The target is zebrafish leucine-rich repeat-containing protein 39 (lrrc39).

Target sequence: MTGVTVCCGTVNSIKALWETRIKKTKDDLKKEKEQKDRRAVGRLTGAWEDRIILAKLKEKIVTEEGRVILRIEKEEWKTLPPALVQLSQIQEWQLHRIGLQRIPRFISSFQSLIVLDLSRNSVTEIPKEIGKLTRLRELLLSYNRVSYVPEELGCCENLEKLELAMNRDLDELPTQLSNLKKLSHLDLSMNQFTTIPDCVVNLPSLEWLDMGSNILETLPDNIHRMEKLHTLWLPRNELEYLPDNISRMKSLDTLVLSKNKLRDIPPLMEGMSNLRFVNFRDNPLTYDVTLPDLNEDVEEEENDREMFGREFMNFYIQEARKRGSQNFTSVLNVMLEGVSETA

Starting nanobody, numbered sequentially along the chain: EVQVVESGGGLVQPGGSLRLSCAASGFTFSRYSYAMAWYRQAPGNQHERVAIITSGGSTNYPDSVKGRFTISRDNAKNTGYLQMNSLKSEDTAVYYCAARPWGEGYRPEYDYWGQGTQVTVSS

Nothing here was measured: all structures and outcomes are computed predictions.

The model suggests that P101→F, in the binder's CDR3, raises affinity for the target. The starting design cannot be placed reliably, and F101 makes no consistent contact, so contacts do not explain the gain. Removing proline may let the loop take a more suitable shape. This variant becomes the template, the best design so far, on which further changes are made.

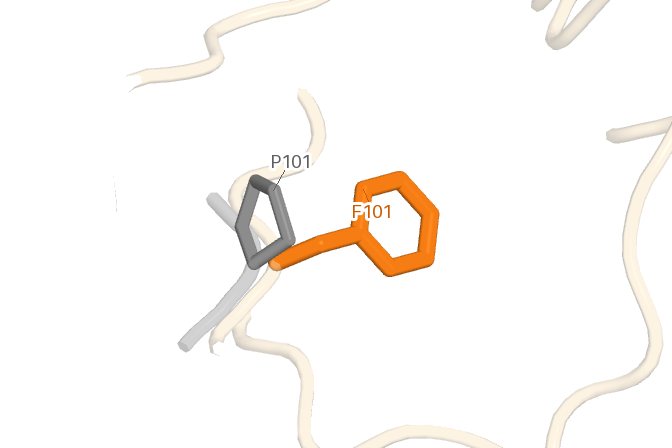
P101→F, with the old side chain in gray and the new in orange; target residues, blue in close-ups, are too distant to appear here. Here and below, any dashes link polar atoms that lie close in one sampled model; the description keeps to bonds found in a majority of the models.

Summary for P62→A with F101→Y: a slight predicted improvement. Neither framework position 62 nor position 101 holds a contact, before or after. Elsewhere, binder Y106 gains a hydrogen bond to target S213, perhaps through a small adjustment of CDR3. Both changes enter the template.

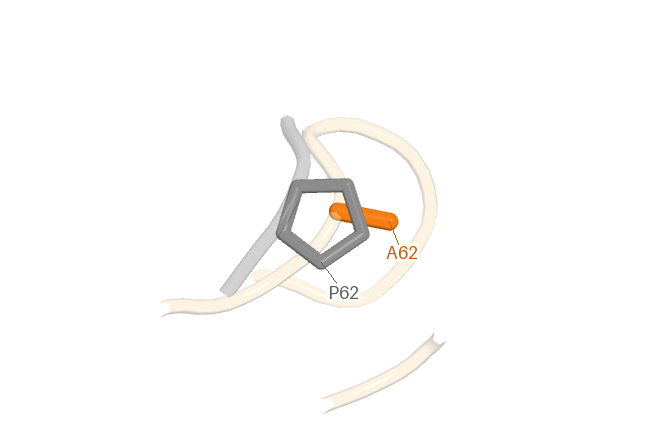
P62→A, with no target residue near enough to draw.

A62→P with G105→S — the model's call: no difference. Position 62 still makes no lasting contact, and serine at CDR3 position 105 only grazes target M166, as glycine did. Binder Y106 loses its hydrogen bond to target S213, which suggests that this bond matters little. The template stays.

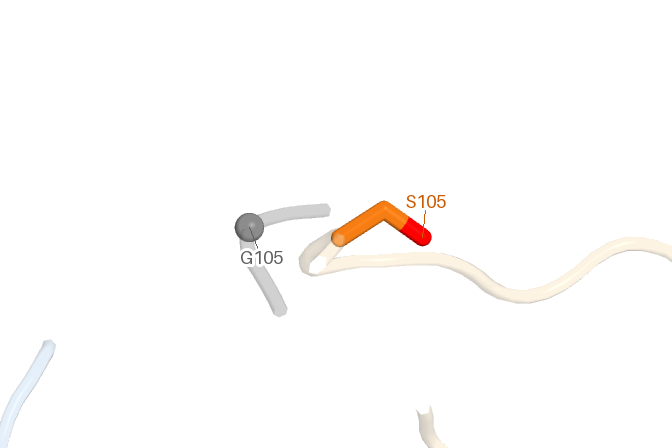
G105→S, with the old binder overlaid on the new pose and no target residue in range.

For the variant with S55→R and G57→H, predicted affinity falls far below the template's. In the template's CDR2, S55 hydrogen-bonds to target D169 and Q192, also holding the latter through its backbone, while G57 brushes target D171. The variant has no reliable placement. Arginine might seem a good partner for aspartate, but these large side chains probably do not fit where small ones sit so close. Either could be responsible, and neither is kept.

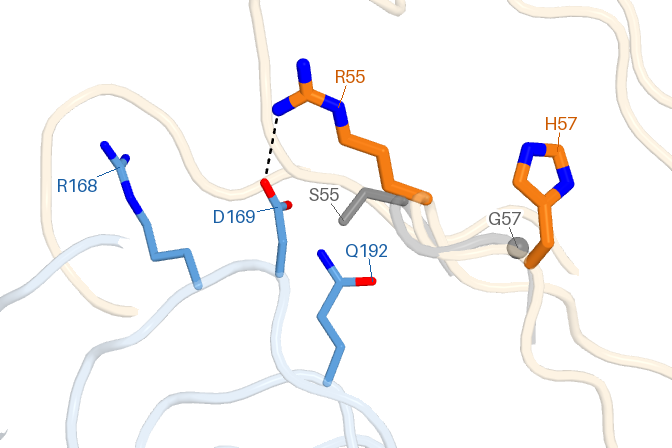
S55→R and G57→H beside target R168, D169 and Q192.

Binding is modelled for G56→K with A62→P, and the pair helps greatly. Binder G56 only skimmed target D171. K56 forms salt bridges with target D171 and E172, hydrogen-bonds to the backbone of S147, and rests against S147, D169 and D171. The pose shifts, bringing binder W102 against target N191, while binder S58 loses its packing against target D171. Position 62 remains out of contact, so the likelier cause is the lysine, whose long, positive side chain suits this acidic patch. Both changes are kept.

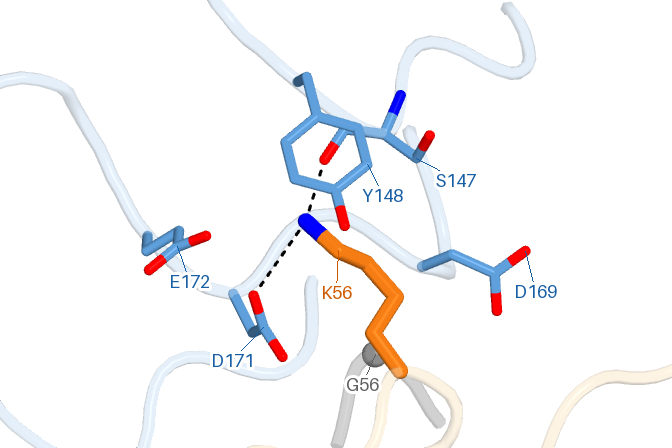
G56→K near target S147, Y148, D169, D171 and E172, with the old binder overlaid on the new pose.

Following S30→D and K56→G, the target is expected to be bound far more weakly than by the template. CDR1 position 30 has no stable contact in either form. Glycine at 56 gives up the lysine's salt bridges and hydrogen bond, the pose shifts, and binder Q46 no longer lies against target R263. The template is unchanged.

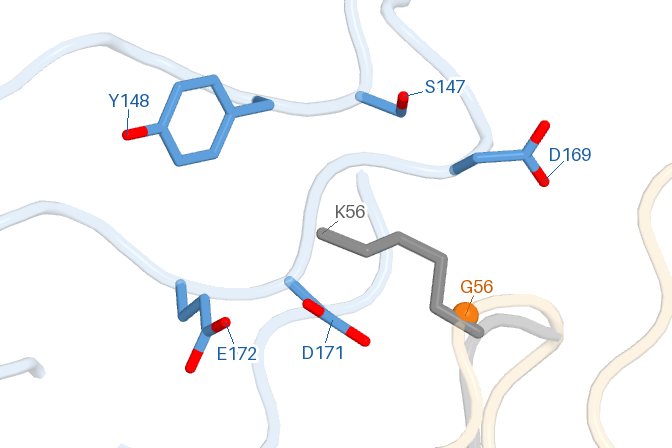
K56→G beside target S147, Y148, D169, D171 and E172.

The model suggests that K56→G with E109→D leaves affinity much lower than before. In CDR3, D109 gains a salt bridge to target R236, where E109 had no regular partner. That apparently cannot make up for losing the lysine's contacts and the packing of binder W102 against target N191. Neither change is kept.

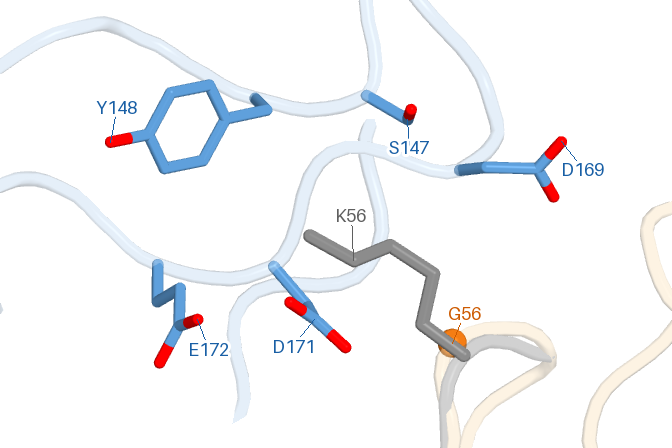
K56→G, shown with target S147, Y148, D169, D171 and E172.

Summary for K56→G with G103→T: a large predicted setback. Position 56 again retains only a faint contact with target D171. In CDR3, G103 grazed target M166 and R168, and T103 grazes only R168. Binder S33 gains a hydrogen bond to target R168, while binder R100 loses its packing against target I215. The template stands.

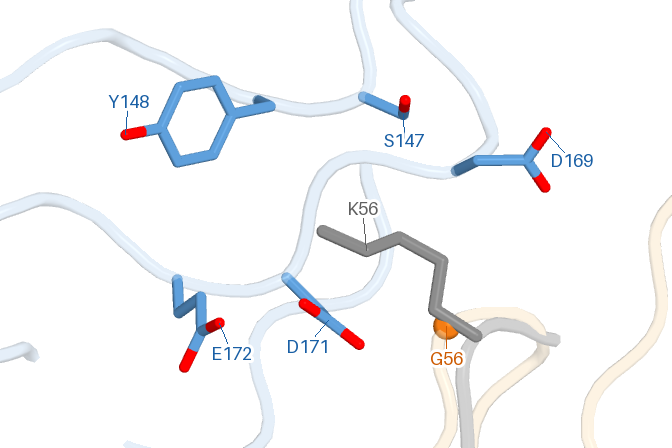
Target S147, Y148, D169, D171 and E172 around K56→G.

K56→G with Y101→T — the model's call: far worse. The binder can no longer be placed with confidence. Its Y101 had no lasting target contact, so any harm from threonine, beyond the lost lysine, may come through the shape of CDR3. Both changes are discarded.

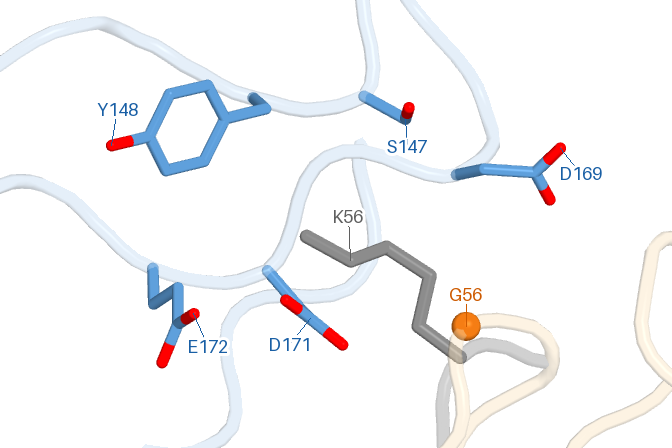
K56→G near target S147, Y148, D169, D171 and E172.

For the variant with K56→G and N60→K, computed affinity drops sharply. Binder N60, in CDR2, lay against target T194, but the variant's placement is too uncertain to show what K60 does. A lysine here evidently does not replace the one at 56. Although K56→G is not isolated in these variants, it accompanies a large loss with each partner, which points strongly to K56 as an anchor. The template keeps K56 and N60.

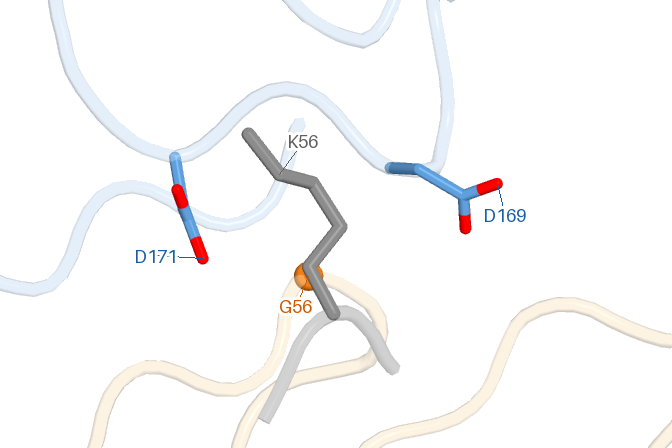
K56→G near target D169 and D171, with the old binder overlaid on the new pose.

Binding is modelled for R100→K with Y106→G, and the pair helps slightly. In CDR3, K100 does what arginine did, lying against target I215 and forming a salt bridge with target E238. Both side chains offer a hydrocarbon stem and a positive tip. Binder Y106 brushed target M166, and G106 brushes target Y143 and M166. Such similar contacts leave the small gain unexplained. Both changes join the template.

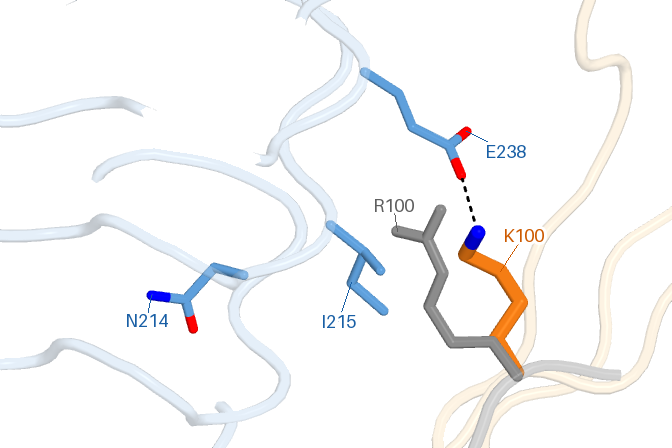
R100→K beside target N214, I215 and E238.

Following R107→Y, the target is expected to be bound about as well as by the template. Neither side chain at this CDR3 position engages the target consistently. Small shifts elsewhere seem to cancel: binder Y32 settles against target D169, for example, while binder Q46 trades packing for a hydrogen bond with target R263. The template keeps R107.

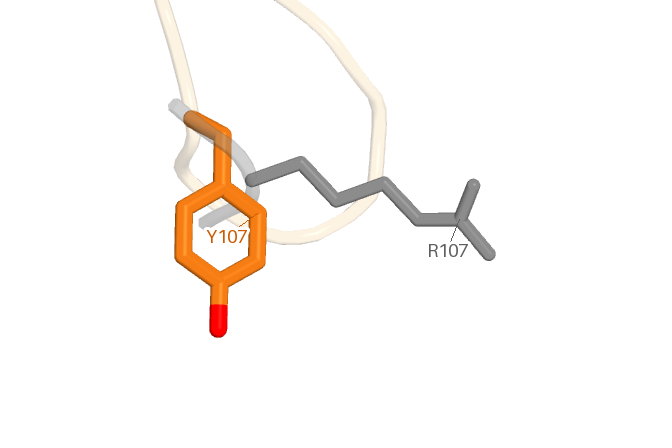
R107→Y, with no target residue close enough to show.

The model suggests that S58→N with P62→K leaves affinity higher than before. In CDR2, N58 keeps serine's hydrogen bond to target D171 and adds packing against it. Framework K62 forms salt bridges with target E217 and E240, where proline and alanine found no partner. Binder Q46 also gains a hydrogen bond to target R263. Matching another acidic patch with lysine plausibly helps, but the two changes cannot be credited separately. Both are carried forward.

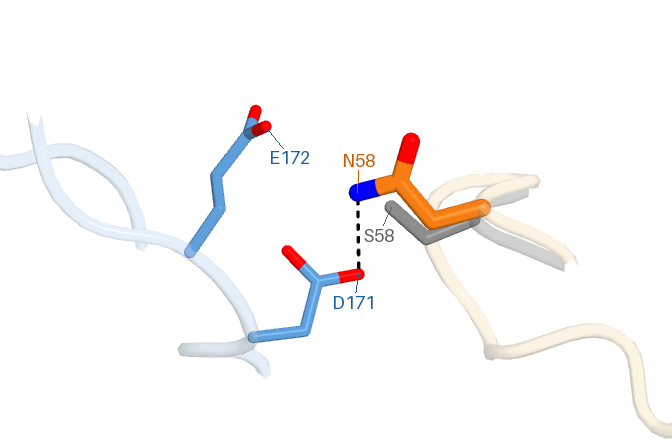
S58→N beside target D171 and E172.

Summary for Y34→S with G106→P: neutral in the prediction. CDR1 position 34 only skims target Q192 either way, and position 106 goes from grazing target M166 and M190 to grazing M166 alone. Binder W102 loses some packing and its backbone hydrogen bond to target R168, but the backbones of binder G103 and G105 bond to that arginine instead, perhaps compensating. The template stays.

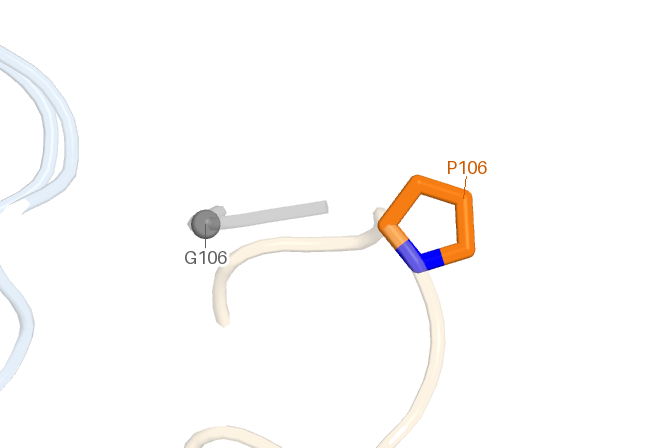
G106→P, with the old binder overlaid on the new pose and no target residue in range.

Y32→G with K100→R — the model's call: about the same. CDR1 position 32 holds no contact before or after, and R100 preserves the interactions with target I215 and E238. Several contacts rearrange elsewhere, but lysine and arginine appear interchangeable at 100. Neither change is adopted.

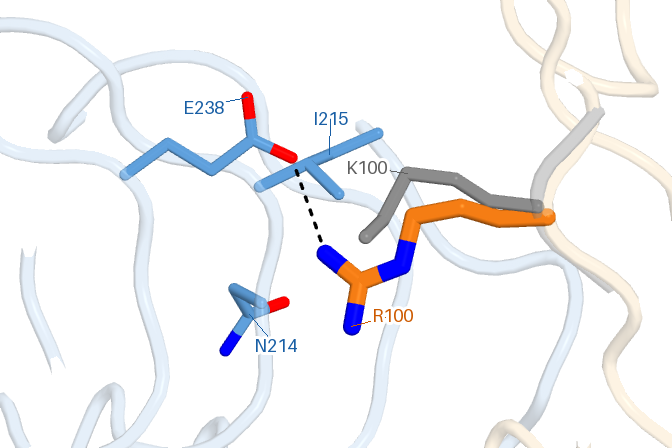
K100→R beside target N214, I215 and E238.

For the G105→Y variant, predicted affinity stays level with the template's. Glycine had no stable contact here, and the tyrosine only just reaches target M190. Binder Y39 gains packing against target E238, while binder R49 loses its salt bridge to target E217 and binder W102 its backbone bond to target R168. The extra bulk seems to add little and is not kept.

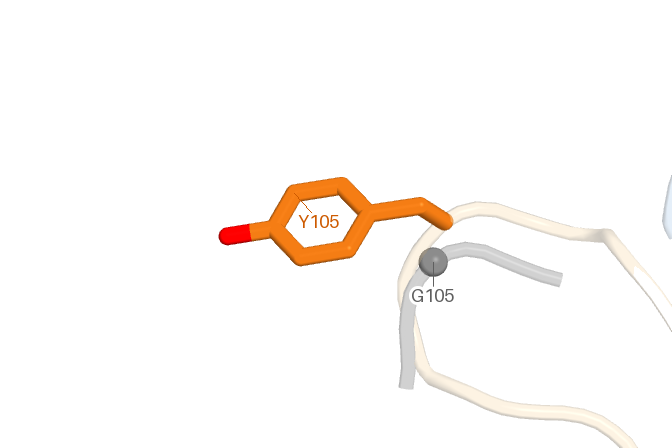
G105→Y, with no target residue near enough to draw.

The best design overall carries G56→K, S58→N, P62→K, R100→K, P101→Y and Y106→G. It is predicted to bind far better than the start, with moderate confidence in the modelled interface.

Final sequence: EVQVVESGGGLVQPGGSLRLSCAASGFTFSRYSYAMAWYRQAPGNQHERVAIITSKGNTNYKDSVKGRFTISRDNAKNTGYLQMNSLKSEDTAVYYCAAKYWGEGGRPEYDYWGQGTQVTVSS

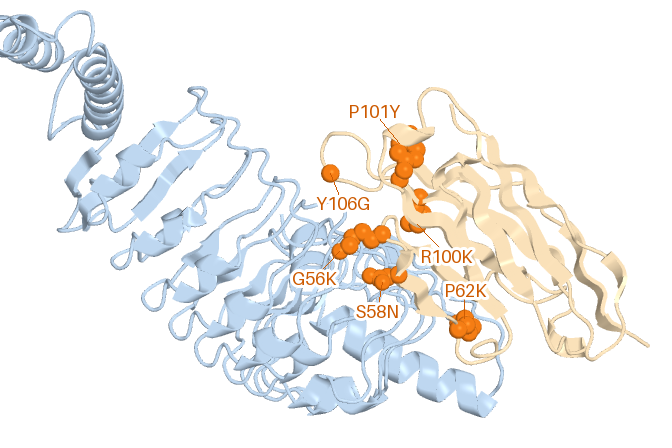
The final complex, with the target in pale blue, the binder in pale orange and side chains that differ from the start as orange spheres.

The predictions favor a binder that meets the target's acidic loops with well-placed positive charges. The strongest case is lysine at binder position 56, beside target D169, D171 and E172. They also favor lysine or arginine at 100, spanning target I215 and E238. Lysine at 62, facing target E217 and E240, is favored in combination with asparagine at 58, against target D171.

Around these, the modelled interface uses small polar side chains: binder S33, T54 and S55 hydrogen-bond to the target's D169, D171 and Q192 patch, and binder N60 meets target T194. Binder I52 and W102 supply nonpolar surface against target I215, with the tryptophan also covering target R168, N191 and Q192. The framework takes part too, with Y39, Q46 and R49 reaching target E238, R263 and E217, respectively.

The predictions argue against removing K56 or putting bulky residues at 55 and 57 together. The substitutions tried at binder positions 32, 34 and 105 to 107 make little predicted difference.